A proline in a loop of the UPF0102 protein EPN94_02180 is the landmark of this site, flanked by an isoleucine and short stretches of strand, with a helix close by. The binder was an antibody Fv. None of its versions was made or assayed, so every structure and binding effect here is a prediction.

Target: MRRMKLIGSKGEDLAAEFLKKKGYKIISRNYKTPIGEVDIIAEDKDTIVFVEVKTRSNNSFGYPFEAVGSRKQHKLKNLALFYMKQRKKDLAVRFDVLSIHISEDKKEIEHIMDAFEV

Starting Fv: VH: QVQLVQSGAEVKKPGASVKVSCKASGYDFDLNLVNWVRQAPGQGLEWMGWILPFLGITNYAQKVQGRVTMTADTSTSTAYMDLRSLRSDDTAVYYCARFDFPNEDGYYQKIDVWGQGTTVTVSS VL: DIVMTQTPLSLSVTPGQPASISCKSSQSLLDSNGDSDLYWYLQKPGQPPQLLIYEASKRASGVPDRFSGSGSGTDFTLKISRVEAEDVGIYYCMQSLKEPYTFGQGTKVEIK

Predicted structure:
Amino acid sequence: MRRMKLIGSKGEDLAAEFLKKKGYKIISRNYKTPIGEVDIIAEDKDTIVFVEVKTRSNNSFGYPFEAVGSRKQHKLKNLALFYMKQRKKDLAVRFDVLSIHISEDKKEIEHIMDAFEV
Amino acid sequence: QVQLVQSGAEVKKPGASVKVSCKASGYDFDLNLVNWVRQAPGQGLEWMGWILPFLGITNYAQKVQGRVTMTADTSTSTAYMDLRSLRSDDTAVYYCARFDFPNEDGYYQKIDVWGQGTTVTVSS
Amino acid sequence: DIVMTQTPLSLSVTPGQPASISCKSSQSLLDSNGDSDLYWYLQKPGQPPQLLIYEASKRASGVPDRFSGSGSGTDFTLKISRVEAEDVGIYYCMQSLKEPYTFGQGTKVEIK
Repeated sequence: MRRMKLIGSKGEDLAAEFLKKKGYKIISRNYKTPIGEVDIIAEDKDTIVFVEVKTRSNNSFGYPFEAVGSRKQHKLKNLALFYMKQRKKDLAVRFDVLSIHISEDKKEIEHIMDAFEV
Repeated sequence: QVQLVQSGAEVKKPGASVKVSCKASGYDFDLNLVNWVRQAPGQGLEWMGWILPFLGITNYAQKVQGRVTMTADTSTSTAYMDLRSLRSDDTAVYYCARFDFPNEDGYYQKIDVWGQGTTVTVSS
Repeated sequence: DIVMTQTPLSLSVTPGQPASISCKSSQSLLDSNGDSDLYWYLQKPGQPPQLLIYEASKRASGVPDRFSGSGSGTDFTLKISRVEAEDVGIYYCMQSLKEPYTFGQGTKVEIK
């Protein structure tokens, strides 16, 4: 499937810009396969980072990010293995979560690096 | 050329099992899904499930869940479909088919290459 | 399950004349990328299915340009601008948006 760059959700756009400002290279957005999907694939130096974006629009702040469920974690691990095999690369892999809180005129981003183990 | 070659016809009694093989050549077997689709005599096509050979990940149609096991041997580029507790309504031609999984260049996902089919007859 | 309904189920065509086959899905086939996960296959007598069209409108490699697909969402059409003798067989639509993948009932195309 030729992948067209989709206009992502407001949260996904904010996540991509946040990661770019942190110096990450955005490789893919809305990467979808029959075995799983991930919101953003990015590169942080020698590490391929699979990023899930969670958007909350209530007035509750400061919570730890919601845990990615074990079923989703399993799918993300499999997706990462597939992606790295397809690229014929043996780079480090990391799973991050970006929690984006949007309330009134405030936009707050919490970046949980290495949110779960491979 | 891309090719899927299946094992020969089988005649089975109700309650038995059958294992159909599908040998792939000409492409990266590990990274492409192998689908299994069957066609009862004079009937349309019915999807049974797929396997990703690299990881052994499977997804089965509910109708055959519990009776089917799909496996792959990456060292021989061969996929297998094992259907147990056979019934007369399992009589069909069984096809394997490649799901051409896209690379980064944006090639579309499609089921494009089919094996020649394996006739399985289940009769008393 | 997504039900795929083809019309007509049988079509008899004079050589060189156009043919048109409809496929309707019980649910939208648009995926999150905006593509319609709809396929057309031809099964010639005694042969496995062969892919003609994917993503509703894209011709597979080696498929003549007399075959064209159109439609989006739930309503899809396969057109053959000039039917040739080699086009005889049963045409199936298929969706891959949701598992189980499902096929239409088939449309038998014959030459008069």

Binder residues carry H: or L: for the heavy or light chain and are numbered sequentially along each, not by an antibody scheme; unprefixed residues are the target's. At the start, the heavy-chain CDRs covered P34 and I35 in the loop and N78, L81, F82, K85 and Q86 on the helix.

The first step was H:Y107S + L:N33M. The CDR-H3 tyrosine had no stable contact, and the CDR-L1 asparagine grazed N30. With these mutations applied, predicted binding stayed about flat, and the starting design was kept. Neither new side chain engaged the target, and the loss of a backbone hydrogen bond from H:P102 to Q86 had no evident cost.

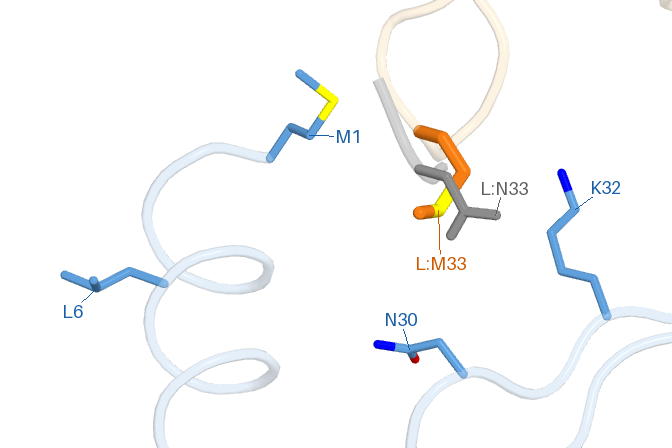
L:N33M near M1, L6, N30 and K32, with the old side chain gray, the new one orange and target residues blue. In every panel, a dashed line is a polar contact in that particular model; the description keeps to bonds found in a majority of the models.

Next came H:D30E + H:I57L. The CDR-H1 aspartate scarcely reached K85, while the CDR-H2 isoleucine rested on N78. By the model's reckoning this was a stronger binder, and it became the best design so far. H:E30 formed a salt bridge with K85, and H:L57 lay against I35. Glutamate's extra methylene probably supplied the reach, though leucine's different branching may also have helped.

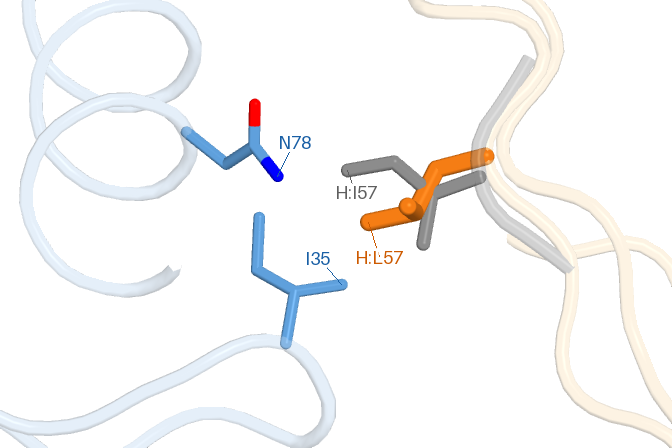
H:I57L beside I35 and N78.

H:G56S + L:S36T changed CDR-H2 and CDR-L1 residues that made no lasting contact. It seemed to leave computed affinity about where it was, and was not kept. The new residues also stayed clear of the target. Elsewhere H:Y108 met R2 and H:P102 lost its bond to Q86, perhaps an even trade.

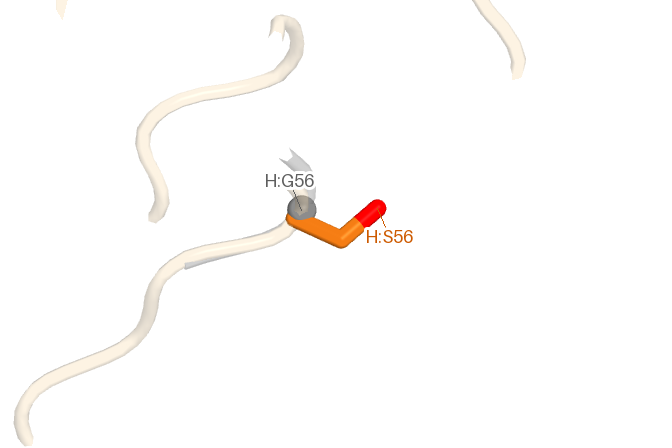
H:G56S, with no target residue close enough to draw.

In H:F54G + L:L30V, the CDR-H2 phenylalanine had lain across L81, F82 and K85, whereas the leucine had no regular partner. The pair underperformed the best design so far in the prediction. H:G54 only brushed K85, and L:V30 stayed unengaged. Losing the ring from the helix probably outweighed new contacts of H:L55 with F82 and L:D37 with K32.

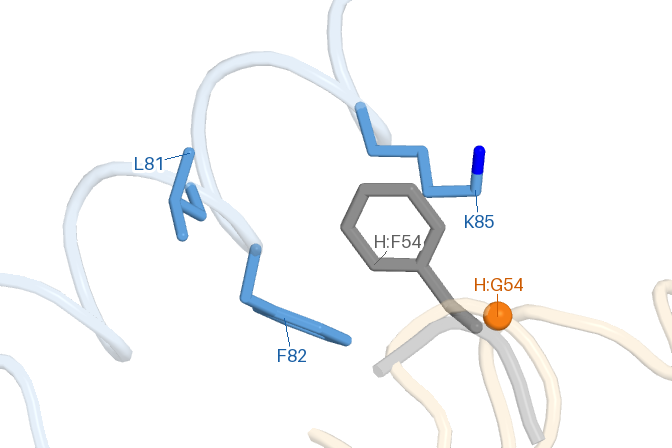
H:F54G beside L81, F82 and K85.

H:L33H + H:Y107E replaced a CDR-H1 leucine that sat on P34 and a tyrosine that now grazed M1 and R2. When both were applied, predicted binding fell steeply. No reliable pose emerged, so there were no contacts to read. I suspect the polar histidine suited the proline poorly, but the glutamate cannot be excluded.

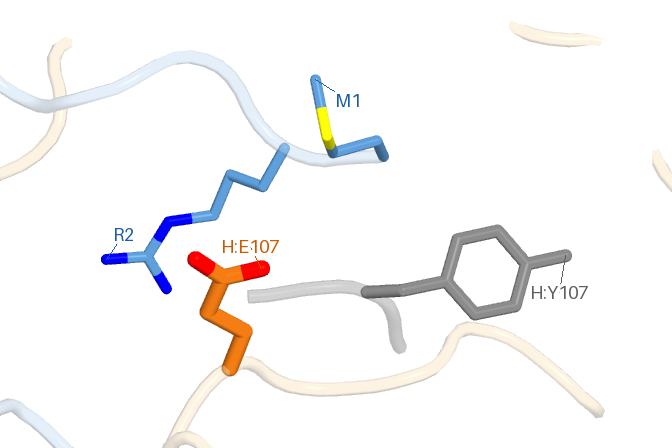
H:Y107E near M1 and R2, with the variant laid onto the earlier design's pose.

H:G106D + L:S32E put acids where a glycine had lightly touched R2 and a serine K32. The model judged this a weaker binder. Neither acid paired with those basic residues: H:D106 held no contact, and L:E32 ended up near E12, where like charges probably repelled.

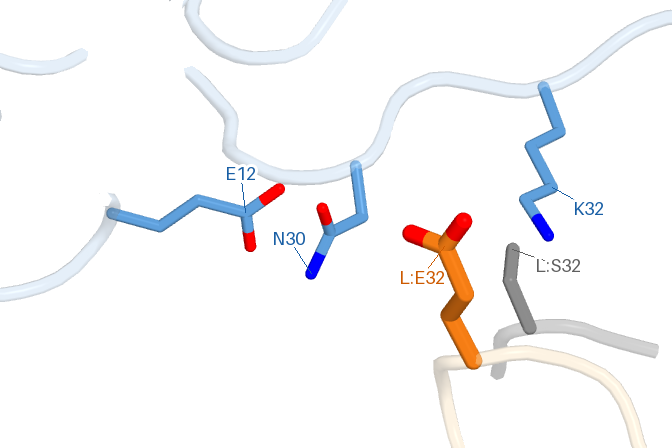
L:S32E near E12, N30 and K32.

H:E30D + H:L33Y altered both the salt bridge to K85 and the leucine on P34. Computed affinity came out far lower, with no trustworthy pose. The starting design had docked with H:D30, so suspicion falls mainly on the tyrosine. Like histidine, it may have been too bulky or polar for the space against P34.

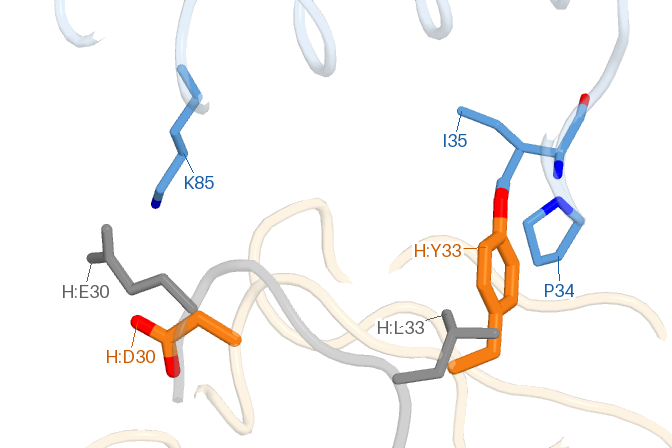
H:L33Y and H:E30D with P34, I35 and K85.

The following step, H:F99V + L:S32G, shrank a CDR-H3 phenylalanine lying on P34 and the serine skimming K32. Its predicted binding fell short of the best design so far. The pose moved, and neither new residue kept a contact. Valine was probably too short to reach the proline.

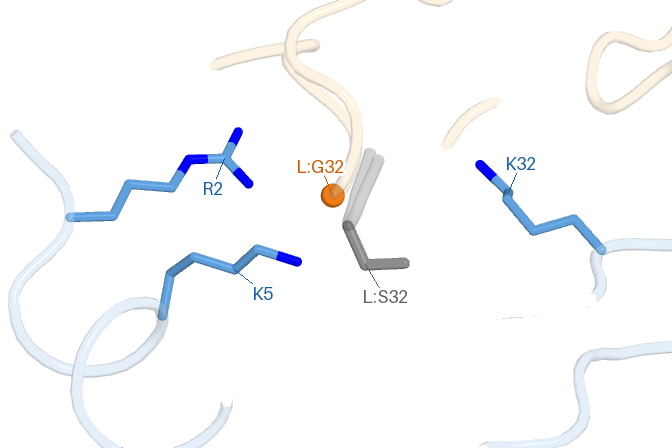
L:S32G near R2, K5 and K32.

H:F99L + H:P102Y changed that same phenylalanine on P34, along with the proline whose backbone bonded to Q86. With both in place, predicted binding rose sharply, and this became the best design so far. H:L99 kept hold of P34, while H:Y102 had no stable contact. In a shifted pose, H:N103 hydrogen-bonded to Q86 and the K32 backbone, and H:Y107 settled on T33. A better-fitting leucine, a loop freed of its proline, or both may have let CDR-H3 reseat.

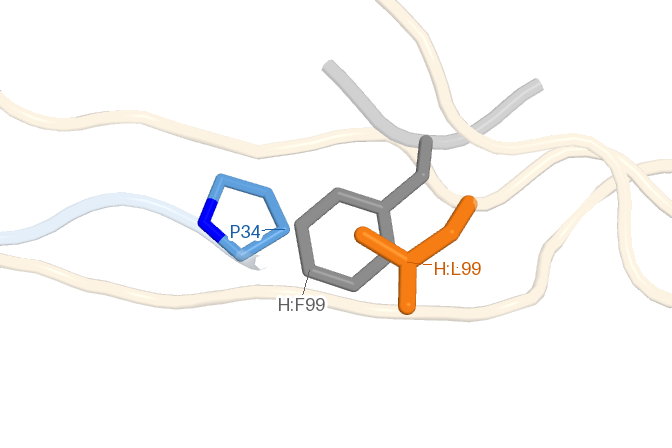
H:F99L beside P34.

L:D31F + L:S32Y put aromatics into CDR-L1, where the aspartate now made a salt bridge with K32 and the serine hydrogen-bonded to K32 and E37. By the model's estimate, this was a far weaker binder. L:F31 leaned on K32 and L:Y32 on N30, but the pose shifted, H:N103 lost Q86, and H:Y107 left K32 and T33. Packing was apparently a poor substitute for polar pairing at this charged edge.

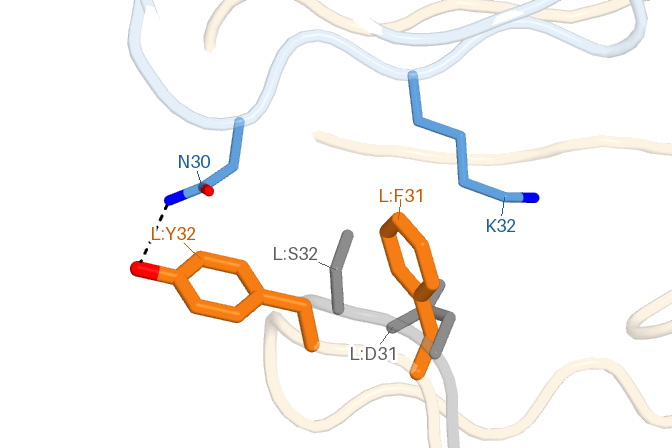
L:S32Y and L:D31F near N30 and K32, with the old binder laid onto the new pose.

H:F101M + L:D31Y exchanged a CDR-H3 ring touching P34 and F82, and the aspartate paired with K32. It appeared to leave modelled affinity lower. Methionine touched T33, P34 and F82, and tyrosine met N30 and K32 and bonded to E37. However, the pose moved, H:N103 lost its hydrogen bonds, and H:L52 left F82. Those losses and the missing salt bridge probably outweighed the gains.

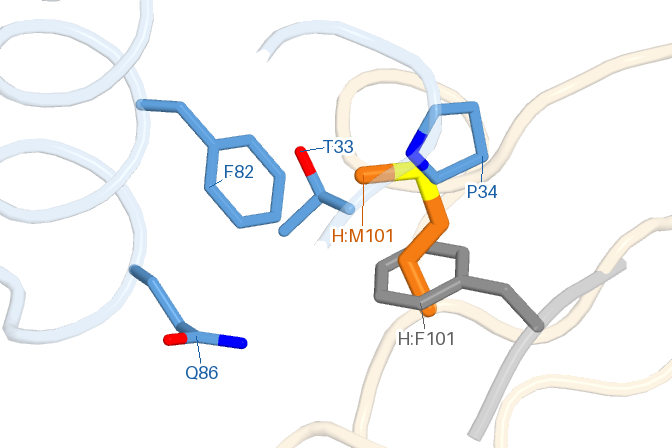
H:F101M among T33, P34, F82 and Q86.

In H:L55N + H:Y107H, the CDR-H2 leucine had covered N78 and L81, and the tyrosine K32 and T33. This set trailed the best design so far by a wide predicted margin. H:N55 barely reached N78, and H:H107 had no lasting contact. Giving up packing on both helix and strand is the likely cause, though the shares cannot be separated.

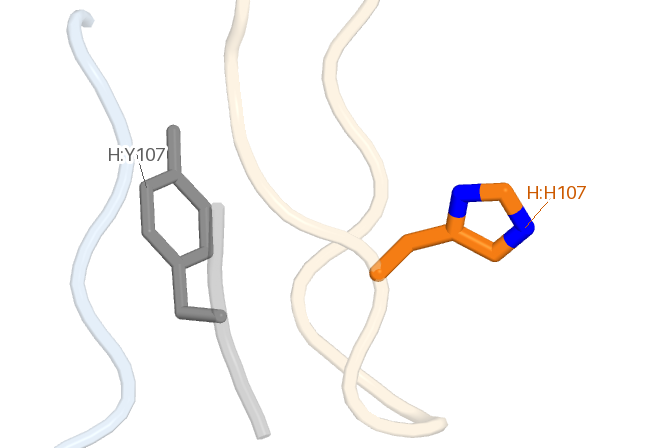
H:Y107H, with the old binder laid onto the new pose and no target residue close enough to draw.

H:L55W + H:L99A enlarged the leucine on N78 and L81 and trimmed the one on P34. Once these were applied, expected binding dropped a long way. Tryptophan spread over T33, I35, N78 and F82, while alanine lost the proline. In the altered pose, H:L33 came off P34, and H:W50 and H:L52 off I35. Added bulk in one place and a gap in another plausibly unseated the hydrophobic core.

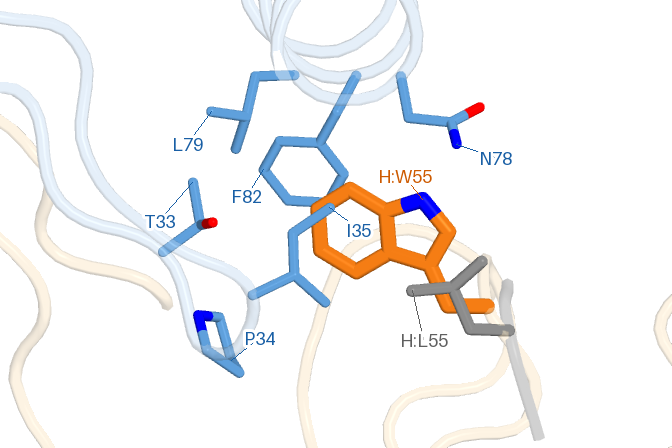
H:L55W with T33, P34, I35, N78, L79 and F82, the old binder laid onto the new pose.

H:N32S + L:E99I involved CDR-H1 and CDR-L3 residues without stable target contacts. The model rated the variant a weaker binder. The replacements made no such contacts either, yet H:L99 lost P34 and H:N103 lost Q86, while H:F101 gained T33. Direct contacts do not explain this; an effect on loop shape is possible.

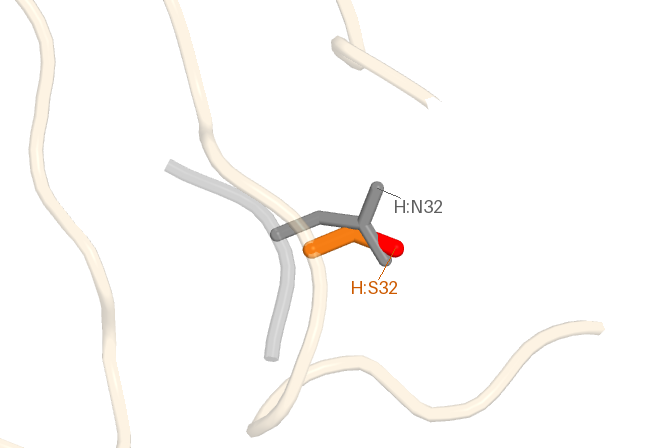
H:N32S, with no target residue near enough to draw.

H:L31P + L:D31E changed a CDR-H1 leucine lying on F82, K85 and Q86, and the aspartate bridging to K32. It seemed to leave predicted affinity far lower. Glutamate kept the salt bridge, but proline only skimmed the helix, and the pose shifted, costing contacts from H:L99, H:N103 and H:Y107. Proline's short reach and constrained backbone are the likelier cause, although the longer acid may have contributed.

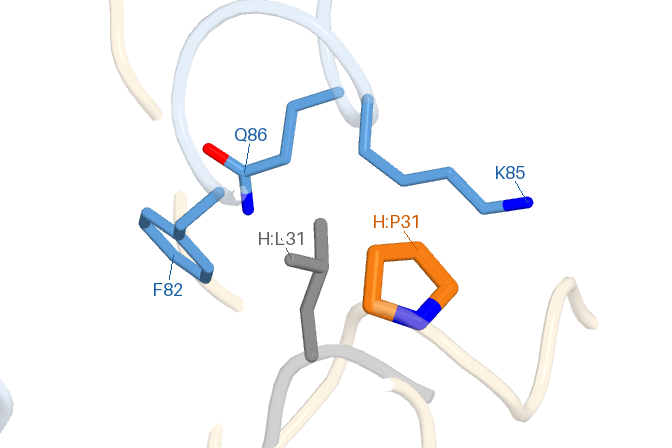
H:L31P beside F82, K85 and Q86.

The best design overall carried H:D30E + H:I57L + H:F99L + H:P102Y. It had a confidently modelled interface and was predicted to bind far better than the start.

Final Fv: VH: QVQLVQSGAEVKKPGASVKVSCKASGYDFELNLVNWVRQAPGQGLEWMGWILPFLGLTNYAQKVQGRVTMTADTSTSTAYMDLRSLRSDDTAVYYCARLDFYNEDGYYQKIDVWGQGTTVTVSS VL: DIVMTQTPLSLSVTPGQPASISCKSSQSLLDSNGDSDLYWYLQKPGQPPQLLIYEASKRASGVPDRFSGSGSGTDFTLKISRVEAEDVGIYYCMQSLKEPYTFGQGTKVEIK

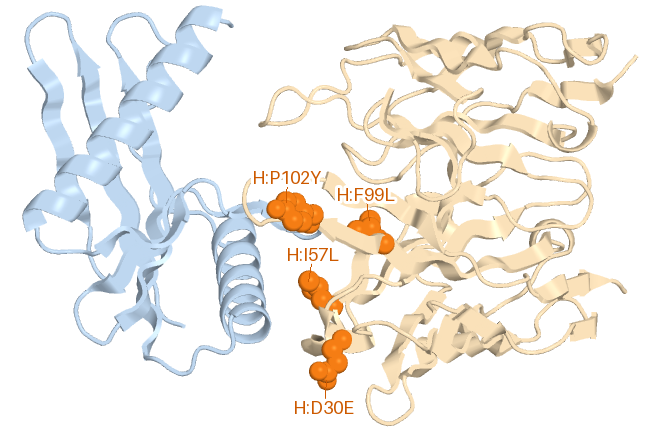
The whole final complex, with the target pale blue, the binder pale orange and side chains that differ from the start as orange spheres.

For this target, the predictions favor a fitted hydrophobic centre. H:L33, H:L99 and H:F101 surround P34; H:W50, H:L52 and H:L57 cover I35; and H:L31, H:F54 and H:L55 lie along the helix around L81 and F82. At the rim they favor matched polar partners: glutamate at H:30 for K85, aspartate at L:31 for K32, serine at L:32 for K32 and E37, and asparagine at H:103 for Q86 and the K32 backbone, with H:Y107 resting on the strand.

Since mutations came in pairs, the cautions about single positions are inferences. The predictions argue against polar rings at H:33, anything smaller than leucine at H:99, glycine or proline in place of the side chains on the helix, and a polar or oversized residue at H:55. In CDR-L1, they disfavor aromatics in place of the polar partners of K32, and an extra acid near E12.